Reading the interface of a minibinder for a DUF2255 family protein

The starting design is a 74-residue helical minibinder that sits across two neighboring patches of its target, a DUF2255 family protein from Myxococcia. All structures and binding outcomes here are computed predictions, and none comes from an experiment.

Target sequence: MRSFASMLFVAGLACASGPVPVAQEPIDWRAVDDRRSLHIVTVDPDGDERVTRIWVAIVDGEGTLRTGDSRWWQNLERDPNCRIRLLGIEYPVRVEFVMEHEEKARIDDAFVEKYGWLERILFRQERGETHENYARLHRGEVP

Starting binder sequence: GRIVRMLFDALPEEMREFPERPPNRGERREFLRDLRAVAERMLEQAARNGPLSAAEIRELERAYDDADSLLNQV

Backbone model:
């Protein structure tokens, strides 16, 4: 069993100055589902890392995301390899762009279930049509 | 619940109206910026002398985090 406590302890100290450790194991999406947000780490055109707090919902045991045409999404369009940061540890992730309407609709259903009242107020379009961009999050290559 | 109502009541009047049509991107961004600002203000007041329970403080923190996160996704 990996020592996540040791990795989290180092990452906690790294919040002051050091690098963020990269996990060898894939993210456990079931353990993440109770969290309201996490961070995605993408790379800007100048090579700088962009750390963005986002919502994620679970469909078929995998993380999914939705967004408008944001800067971090443009980064993913250039390079779909990124990292998810959770509790001071980063997990390599490869983004799959979702194009099928019914898959988008199932993602919208998951966000409505997880996030409730804000979804009902702000995103009242038909299922699968609430956002410009949808994605699934797959395990990425470990460095 | 109580915290959601307090947050909603503290928003500017124009942000408390929800037309039948879905809000556009600009309207969503303005709503979320205002919600984040109100939640932050209420947390600061609670830290000073507010009578909010630990559970109510967590609801405010959740509202702040939800608004902040969604601003990155609209």
């Amino acid at each position: 069993m990996r020592s996540f406590a040791s990795m989290l302890f180092v990452a906690g100290l790294a919040c002051a100055s050091g690098p963020v450790p990269v996990a060898q194991e894939p993210i456990d999406w079931r353990a993440v589902d109770d969290r309201r947000s996490l961070h995605i780490v993408t790379v800007d055109p100048d090579g700088d890392e962009r750390v963005t707090r986002i919502w994620v919902a679970i469909v078929d045991g995998e993380g999914t995301l939705r967004t408008g045409d944001s800067r971090w999404w443009q980064n993913l369009e250039r390079d779909p390899n990124c990292r998810i940061r959770l509790l001071g540890i980063e997990y390599p992730v490869r983004v799959e762009f979702v194009m099928e309407h019914e898959e988008k609709a199932r993602i919208d259903d998951a966000f409505v279930e997880k996030y409730g009242w804000l979804e009902r107020i702000l995103f009242r379009q038909e299922r699968g049509e609430t956002h410009e961009n949808y994605a699934r999050l797959h395990r990425g290559e470990v460095p | 619940g109580r915290i959601v109502r307090m947050l909603f009541d503290a928003l500017p009047e124009e942000m408390r109206e929800f037309p039948e049509r879905p809000p556009n991107r600009g309207e969503r961004r303005e709503f979320l910026r205002d919600l984040r600002a109100v939640a932050e203000r209420m947390l600061e007041q609670a830290a000073r002398n507010g009578p909010l329970s630990a559970a109510e403080i967590r609801e405010l923190e959740r509202a702040y985090d939800d608004a902040d996160s969604l601003l990155n996704q609209v």

The binder's fourth helix lies along the target's strand and loop residues T52 to W55 and R66 to G68, with acidic side chains facing target R36 and R53. Its other helices and a connecting loop meet a largely hydrophobic target stretch, W117 to R124. Each candidate carries swaps in the binder and is compared with the incumbent, the best design so far.

Q: F18 in helix 2 packs on target I121, and R62 in helix 4 rests against the like-charged target R36. What do F18A and R62Q do?

A: Predicted affinity is essentially unchanged, and the starting design stays. A18 only grazes target R124, while Q62 still packs on R36. Either the lost ring and the relieved repulsion matter little, or they cancel.

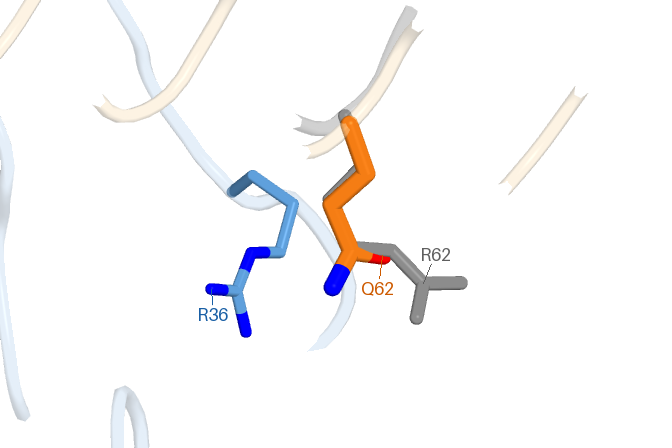
R62Q beside target R36, with the old side chain gray, the new one orange and target residues blue. These views use one predicted model apiece and draw its polar contacts as dashes; the text follows the consensus of the predictions, so the two can differ.

Q: In helix 4, D65 forms a salt bridge with target R53. D66 forms one with target R36, hydrogen-bonds to W55 and packs on W55 and L118. How do D65E and D66A fare?

A: The calculation strongly disfavors them and finds no reliable binding arrangement. Glutamate keeps its charge whereas alanine loses the carboxylate, making D66A the likelier cause.

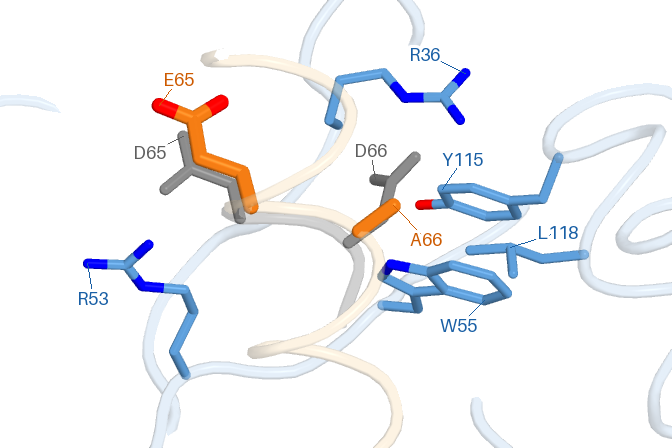
D66A and D65E overlaid on the earlier pose, near target R36, R53 and W55.

Q: Loop residue R21 makes a backbone hydrogen bond to target R124. Q73, late in helix 4, packs on target I54, W55 and T67 and bonds to the backbone of W55, R66 and G68. What follows from R21W and Q73Y?

A: Predicted affinity falls sharply, and the binder's placement becomes uncertain. Tyrosine may be too bulky for the niche at 73, though the tryptophan could also disturb the loop.

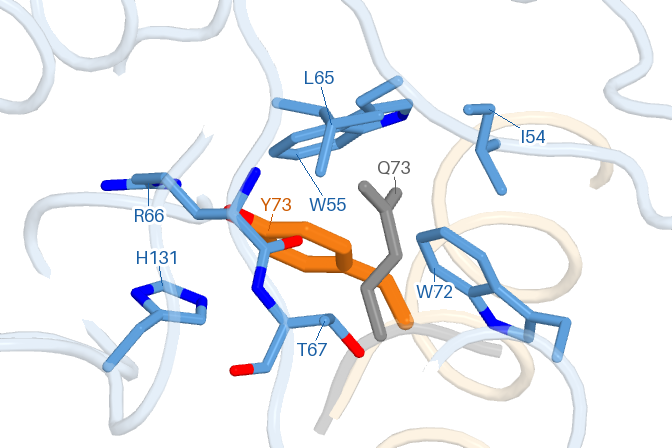
Q73Y overlaid on the earlier pose, among target I54, W55, R66 and T67.

Q: What if F18, on target I121, and R62, on target R36, are replaced through F18L and R62L?

A: The score hardly moves. L18 brushes I121 and L122, L62 packs on R36, and binder R25 gains a salt bridge with target E132. Neither position seems to need its original side chain.

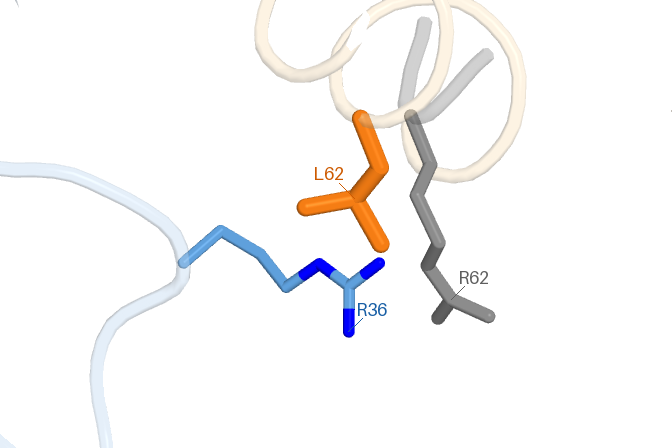
R62L next to target R36.

Q: D68 in helix 4 pairs with target R53, and Q73 bonds to the target's backbone. What is the effect of D68E and Q73L?

A: They are predicted to impair binding. E68 scarcely reaches R53. L73 packs on target I54, W55, T67 and W72 and retains backbone bonding, but its side chain cannot bond to W55 or R66. Both losses of polar contact plausibly contribute.

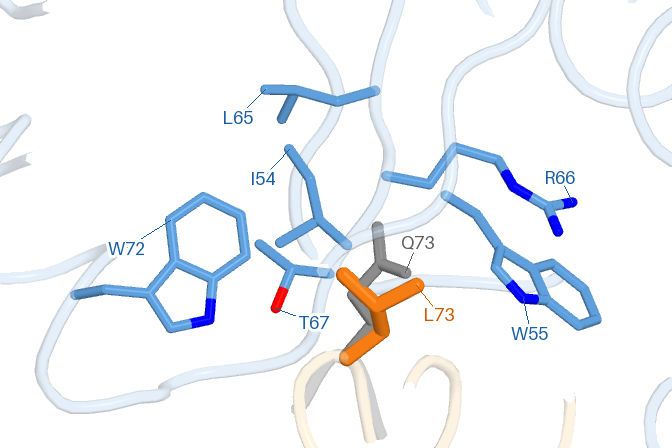
Q73L among target I54, W55, T67 and W72.

Q: Loop residue P23 packs on target L122, and L35 in helix 3 on target W117. How does a candidate with P23A and L35D compare?

A: It is roughly level by the score. A23 only skims target R124, and D35 has no stable partner. Binder V4, P19 and P22 lose contacts while R21 gains bonds to the backbone of target R120 and I121, so the loop may compensate.

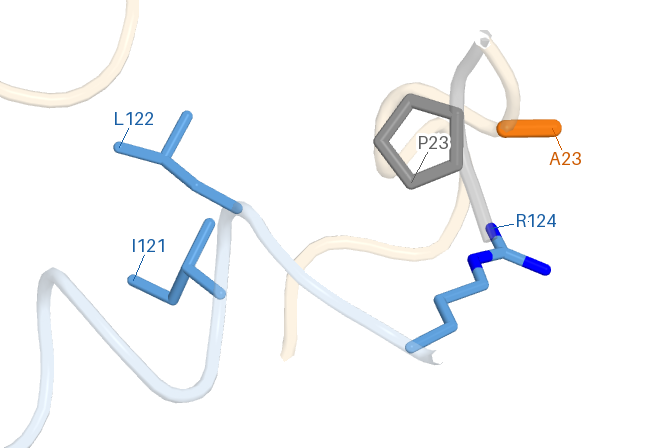
P23A near target I121, L122 and R124.

Q: D66 engages target R36 and W55. N72, also in helix 4, packs on target T52 and hydrogen-bonds with R53 and W72. What comes of D66T and N72D?

A: The candidate is far inferior by the score, with no dependable docking. Threonine cannot keep the salt bridge, and aspartate lacks the amide donor that probably bonds to the R53 backbone. Either could be responsible.

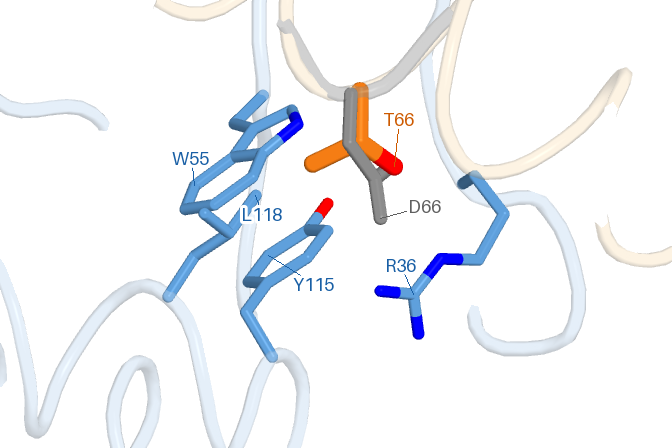
D66T overlaid on the earlier pose, near target R36, W55, Y115 and L118.

Q: R21 bonds through its backbone to target R124, and P23 touches target L122. What happens with R21Y and P23A?

A: Predicted affinity drops steeply, and no convincing complex forms. P23A was tolerated earlier, so suspicion falls on R21Y. Both candidates with an aromatic residue at 21 fare badly, although a backbone contact does not explain why.

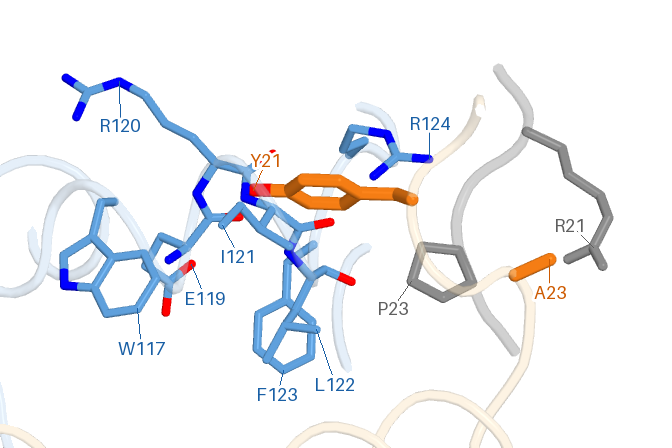
R21Y and P23A overlaid on the earlier pose, along target W117 and E119 to R124.

Q: In helix 3, R28 packs on target L122 and F123, while R33 has no lasting target contact. What do R28K and R33I change?

A: The calculation shows no real preference, so the starting design remains the incumbent. K28 covers the same residues, probably because lysine also has a long aliphatic stem. I33 stays clear of the target.

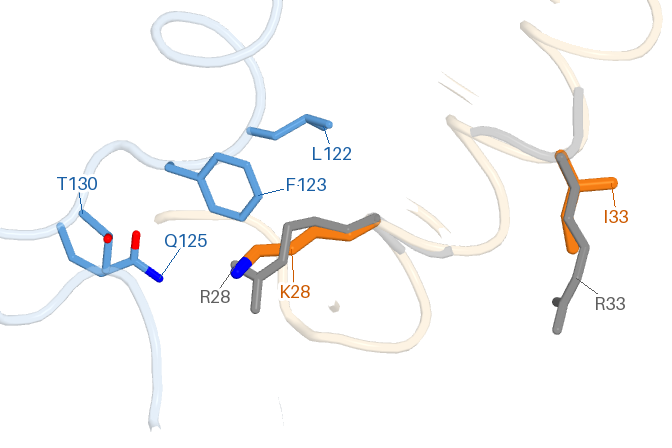
R28K and R33I, with target L122, F123, Q125 and T130.

Q: Loop residue P22 packs on target R124 and Q125, and Q73 bonds to the backbone of target W55 and R66. How do P22E and Q73N fare?

A: Predicted affinity rises, and this candidate becomes the incumbent. E22 bonds to the backbone of R124 and Q125. N73 preserves the amide's bonds and adds a backbone bond to target T67, while binder F31 and L32 now reach target L118. A shorter amide may seat the helix better, but the swaps share the credit.

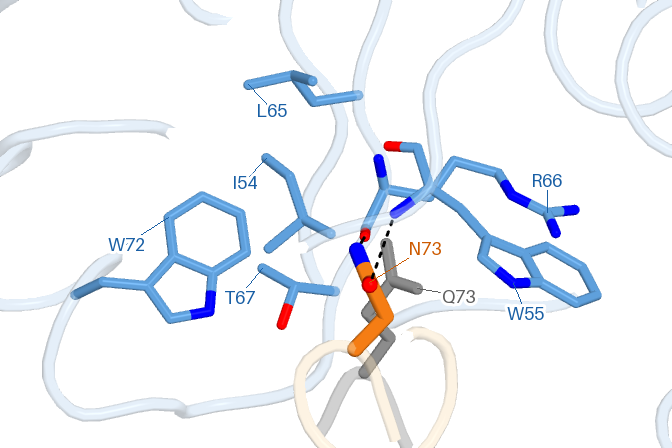
Q73N among target I54, W55, R66 and T67.

Q: L35 now packs on target W117 and L118, and D68 forms a salt bridge with target R53. What do L35K and D68L bring?

A: They are predicted to impair binding severely, leaving the binding mode unresolved. Position 35 previously accepted a charge, albeit a negative one, so losing the D68 salt bridge is a reasonable suspect. Lysine against hydrophobic residues could add to the cost.

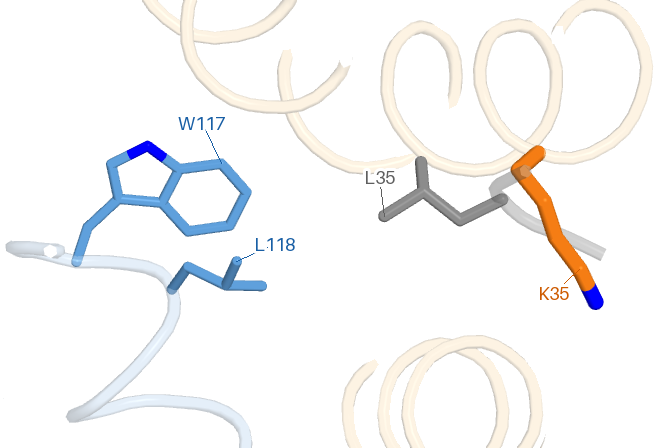
L35K beside target W117 and L118.

Q: F8 in helix 1 packs on target W117 and I121, and L43 in helix 3 makes no consistent target contact. What results from F8D and L43F?

A: The pair is heavily disfavored by the calculation. D8 hardly meets W117, F43 touches target F4, and binder L32 leaves target L118. Replacing a ring with a charge on this hydrophobic patch is the likelier problem.

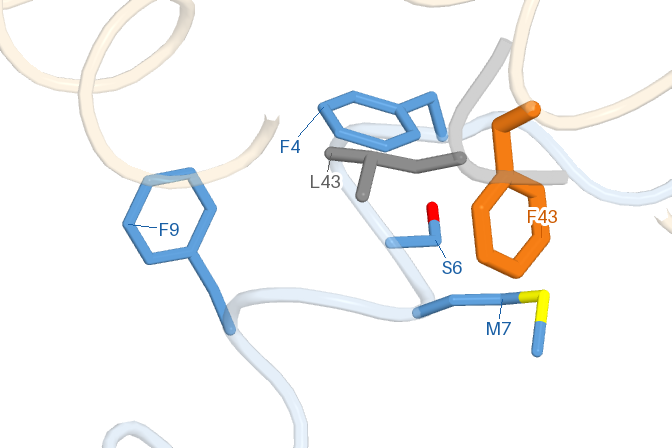
L43F near target F4, S6, M7 and F9.

Q: F18 now packs on target L122 and R124, and F31 in helix 3 on target L118 and L122. What about F18E and F31Y?

A: Predicted affinity falls a long way. E18 makes only a backbone bond to R124, while Y31 keeps the old packing partners. Alanine and leucine were tolerated at 18, so the cost may lie in bringing a charge or hydroxyl into a nonpolar region.

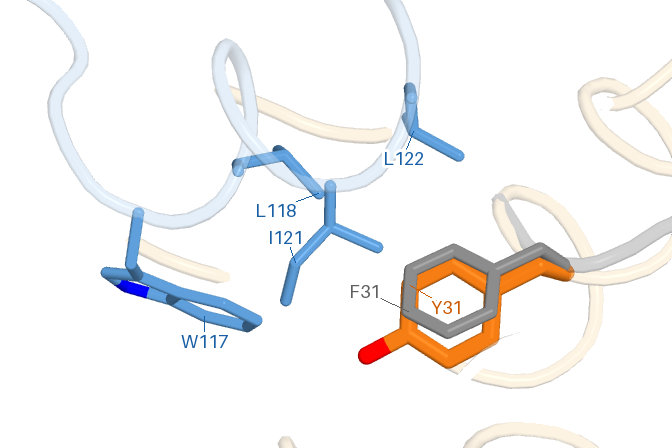
F31Y against target W117, L118, I121 and L122.

Q: P23 touches target L122 and R124, and L70 in helix 4 packs on target W55 and F123. How do P23I and L70P compare?

A: By the score they are much inferior, and the binder finds no well-defined position. Proline cannot donate a helical hydrogen bond, so L70P probably distorts helix 4, though P23I may contribute.

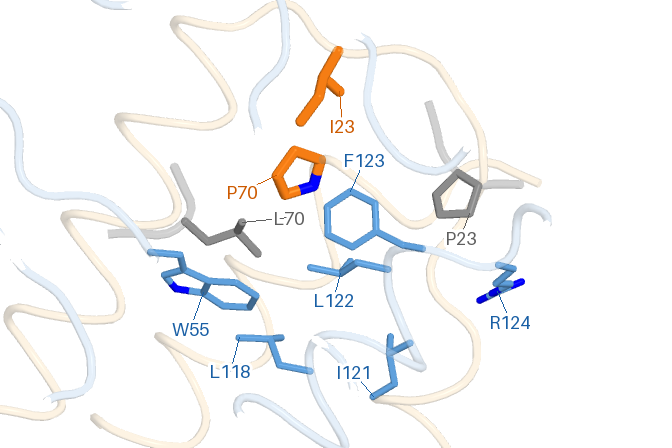
L70P and P23I overlaid on the earlier pose, near target W55, L122, F123 and R124.

Q: V4 in helix 1 packs on target W117. D66 pairs with target R36 and touches W55 and Y115. What do V4I and D66S do?

A: A large fall in affinity is predicted. I4 still packs on W117, and S66 keeps its W55 contacts but loses R36 and Y115. Every candidate lacking D66 has fared far worse, which suggests its carboxylate matters, although each carried a second swap.

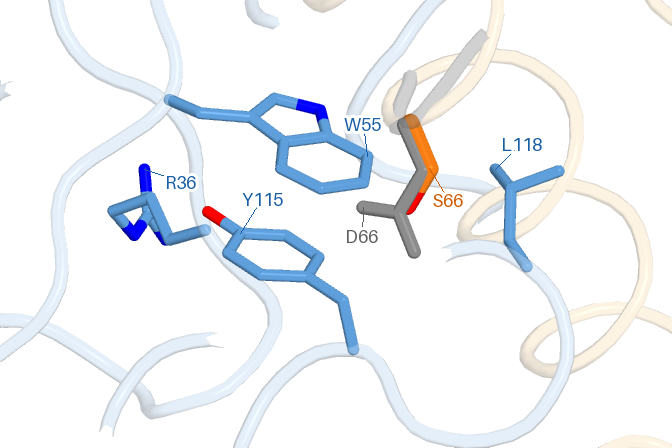
D66S near target R36, W55, Y115 and L118.

Q: R28 packs on target L122 and F123 and bonds to the L122 backbone, while L70 touches target W55 and F123. What follows from R28K and L70A?

A: The calculation favors this candidate, which takes over as incumbent. K28 retains arginine's contacts, A70 touches only W55, and binder N73 now packs on W55 too, though binder F18, E22 and P23 each shed some packing. R28K made little difference in an earlier pairing, so small, helix-friendly alanine may be what helps, perhaps by letting helix 4 settle closer.

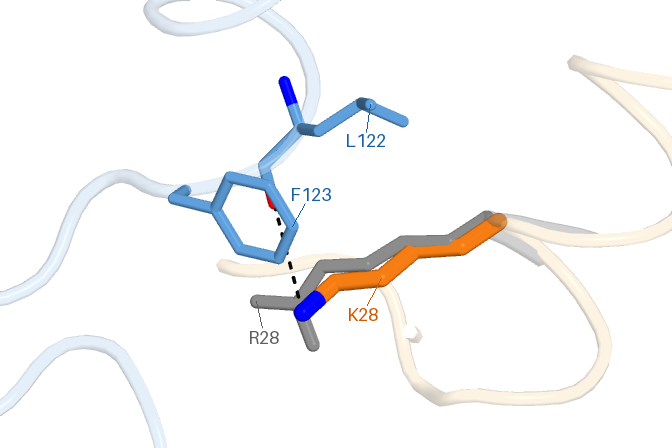
R28K against target L122 and F123.

Q: In helix 4, E61 has no regular target partner, and R62 sits against target R36. What is the effect of E61G and R62E?

A: Predicted affinity holds about steady, and the incumbent stays. E62 packs on R36 without forming a salt bridge, and binder D65 gains contacts with target R36 and S37. Glycine's cost to the helix could mask a benefit, but the repeated ties suggest that charge at 62 matters little.

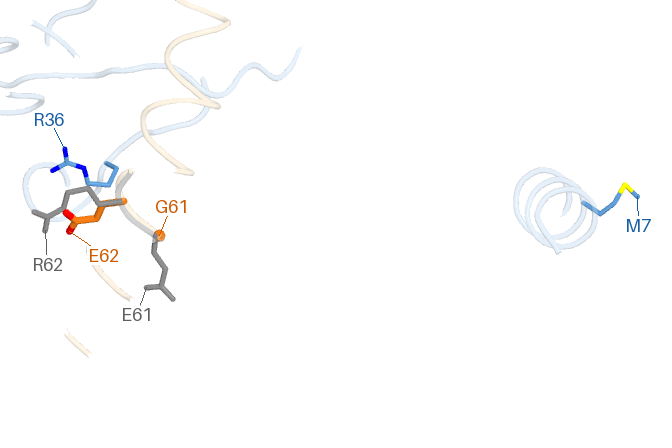
R62E and E61G, with target M7 and R36.

Q: E22 bonds to the backbone of target R124 and packs on Q125, while D65 now only grazes target R53. How do E22I and D65S fare?

A: They are predicted to improve binding, and both enter the incumbent. S65 packs on target R36 and hydrogen-bonds to R53, I22 has no persistent target contact, and binder F18 regains target L122. A small hydroxyl may suit this spot better than a poorly engaged carboxylate, though neither swap was tried alone.

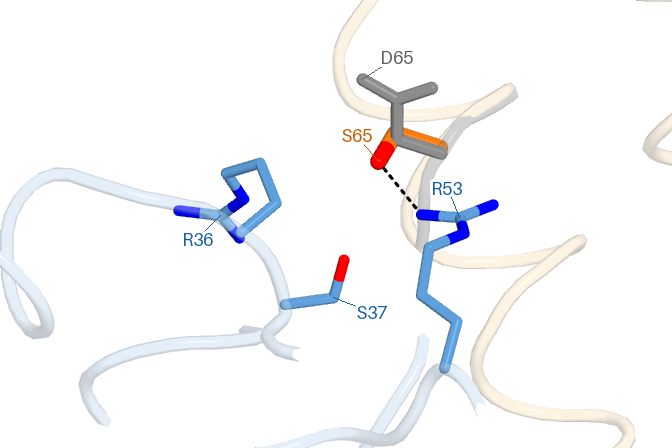
D65S among target R36, S37 and R53.

Q: F8 packs on target W117 and I121, and K28 packs on target L122 and bonds to its backbone. What comes of F8Y and K28E?

A: The calculation disfavors them by a wide margin and yields no trustworthy complex, so the incumbent stands. Glutamate cannot donate a bond to a backbone carbonyl as lysine and arginine can, and tyrosine adds a hydroxyl at a hydrophobic contact. Either may be at fault.

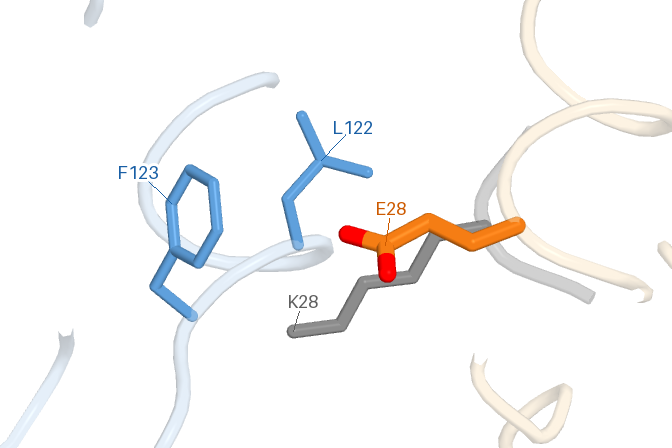
K28E overlaid on the earlier pose, beside target L122 and F123.

The best design overall carries P22I, R28K, D65S, L70A and Q73N relative to the start. It is far superior by the score, and its interface is predicted with confidence.

Final binder sequence: GRIVRMLFDALPEEMREFPERIPNRGEKREFLRDLRAVAERMLEQAARNGPLSAAEIRELERAYSDADSALNNV

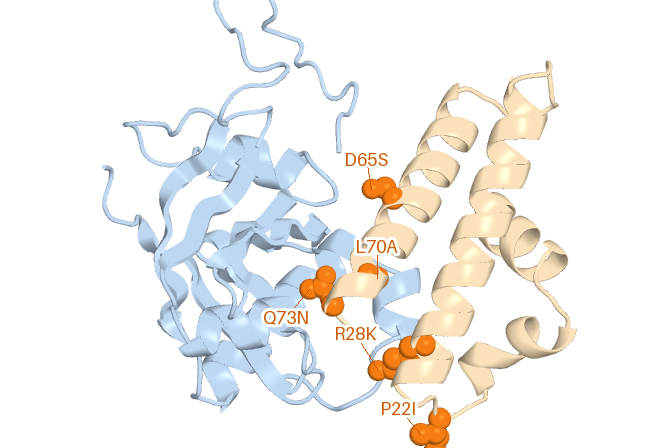
The final complex, with the target pale blue, the binder pale orange and side chains that differ from the start as orange spheres.

On helix 4, the predictions favor short polar side chains. Aspartates at binder positions 66 and 68 pair with target R36 and R53, and serine at 65 bonds to R53. S69 bonds to target W55, alanine suits position 70, and asparagines at 72 and 73 bond to the target's backbone.

Against target W117, L118, I121 and L122, they favor a hydrophobic face built from binder V4, L7, F8, F18, F31, L32 and L35, with lysine or arginine at 28 reaching the L122 backbone. The binder's backbone around 18 to 21 holds target R124. Positions 22 and 62 accept varied side chains.

With the caution that swaps came in pairs, the predictions argue against replacing D66 or D68, placing aromatics at 21, using leucine or tyrosine at 73, and putting proline at 70. They also discourage polar groups at 8 and 31 and glutamate at 18 or 28.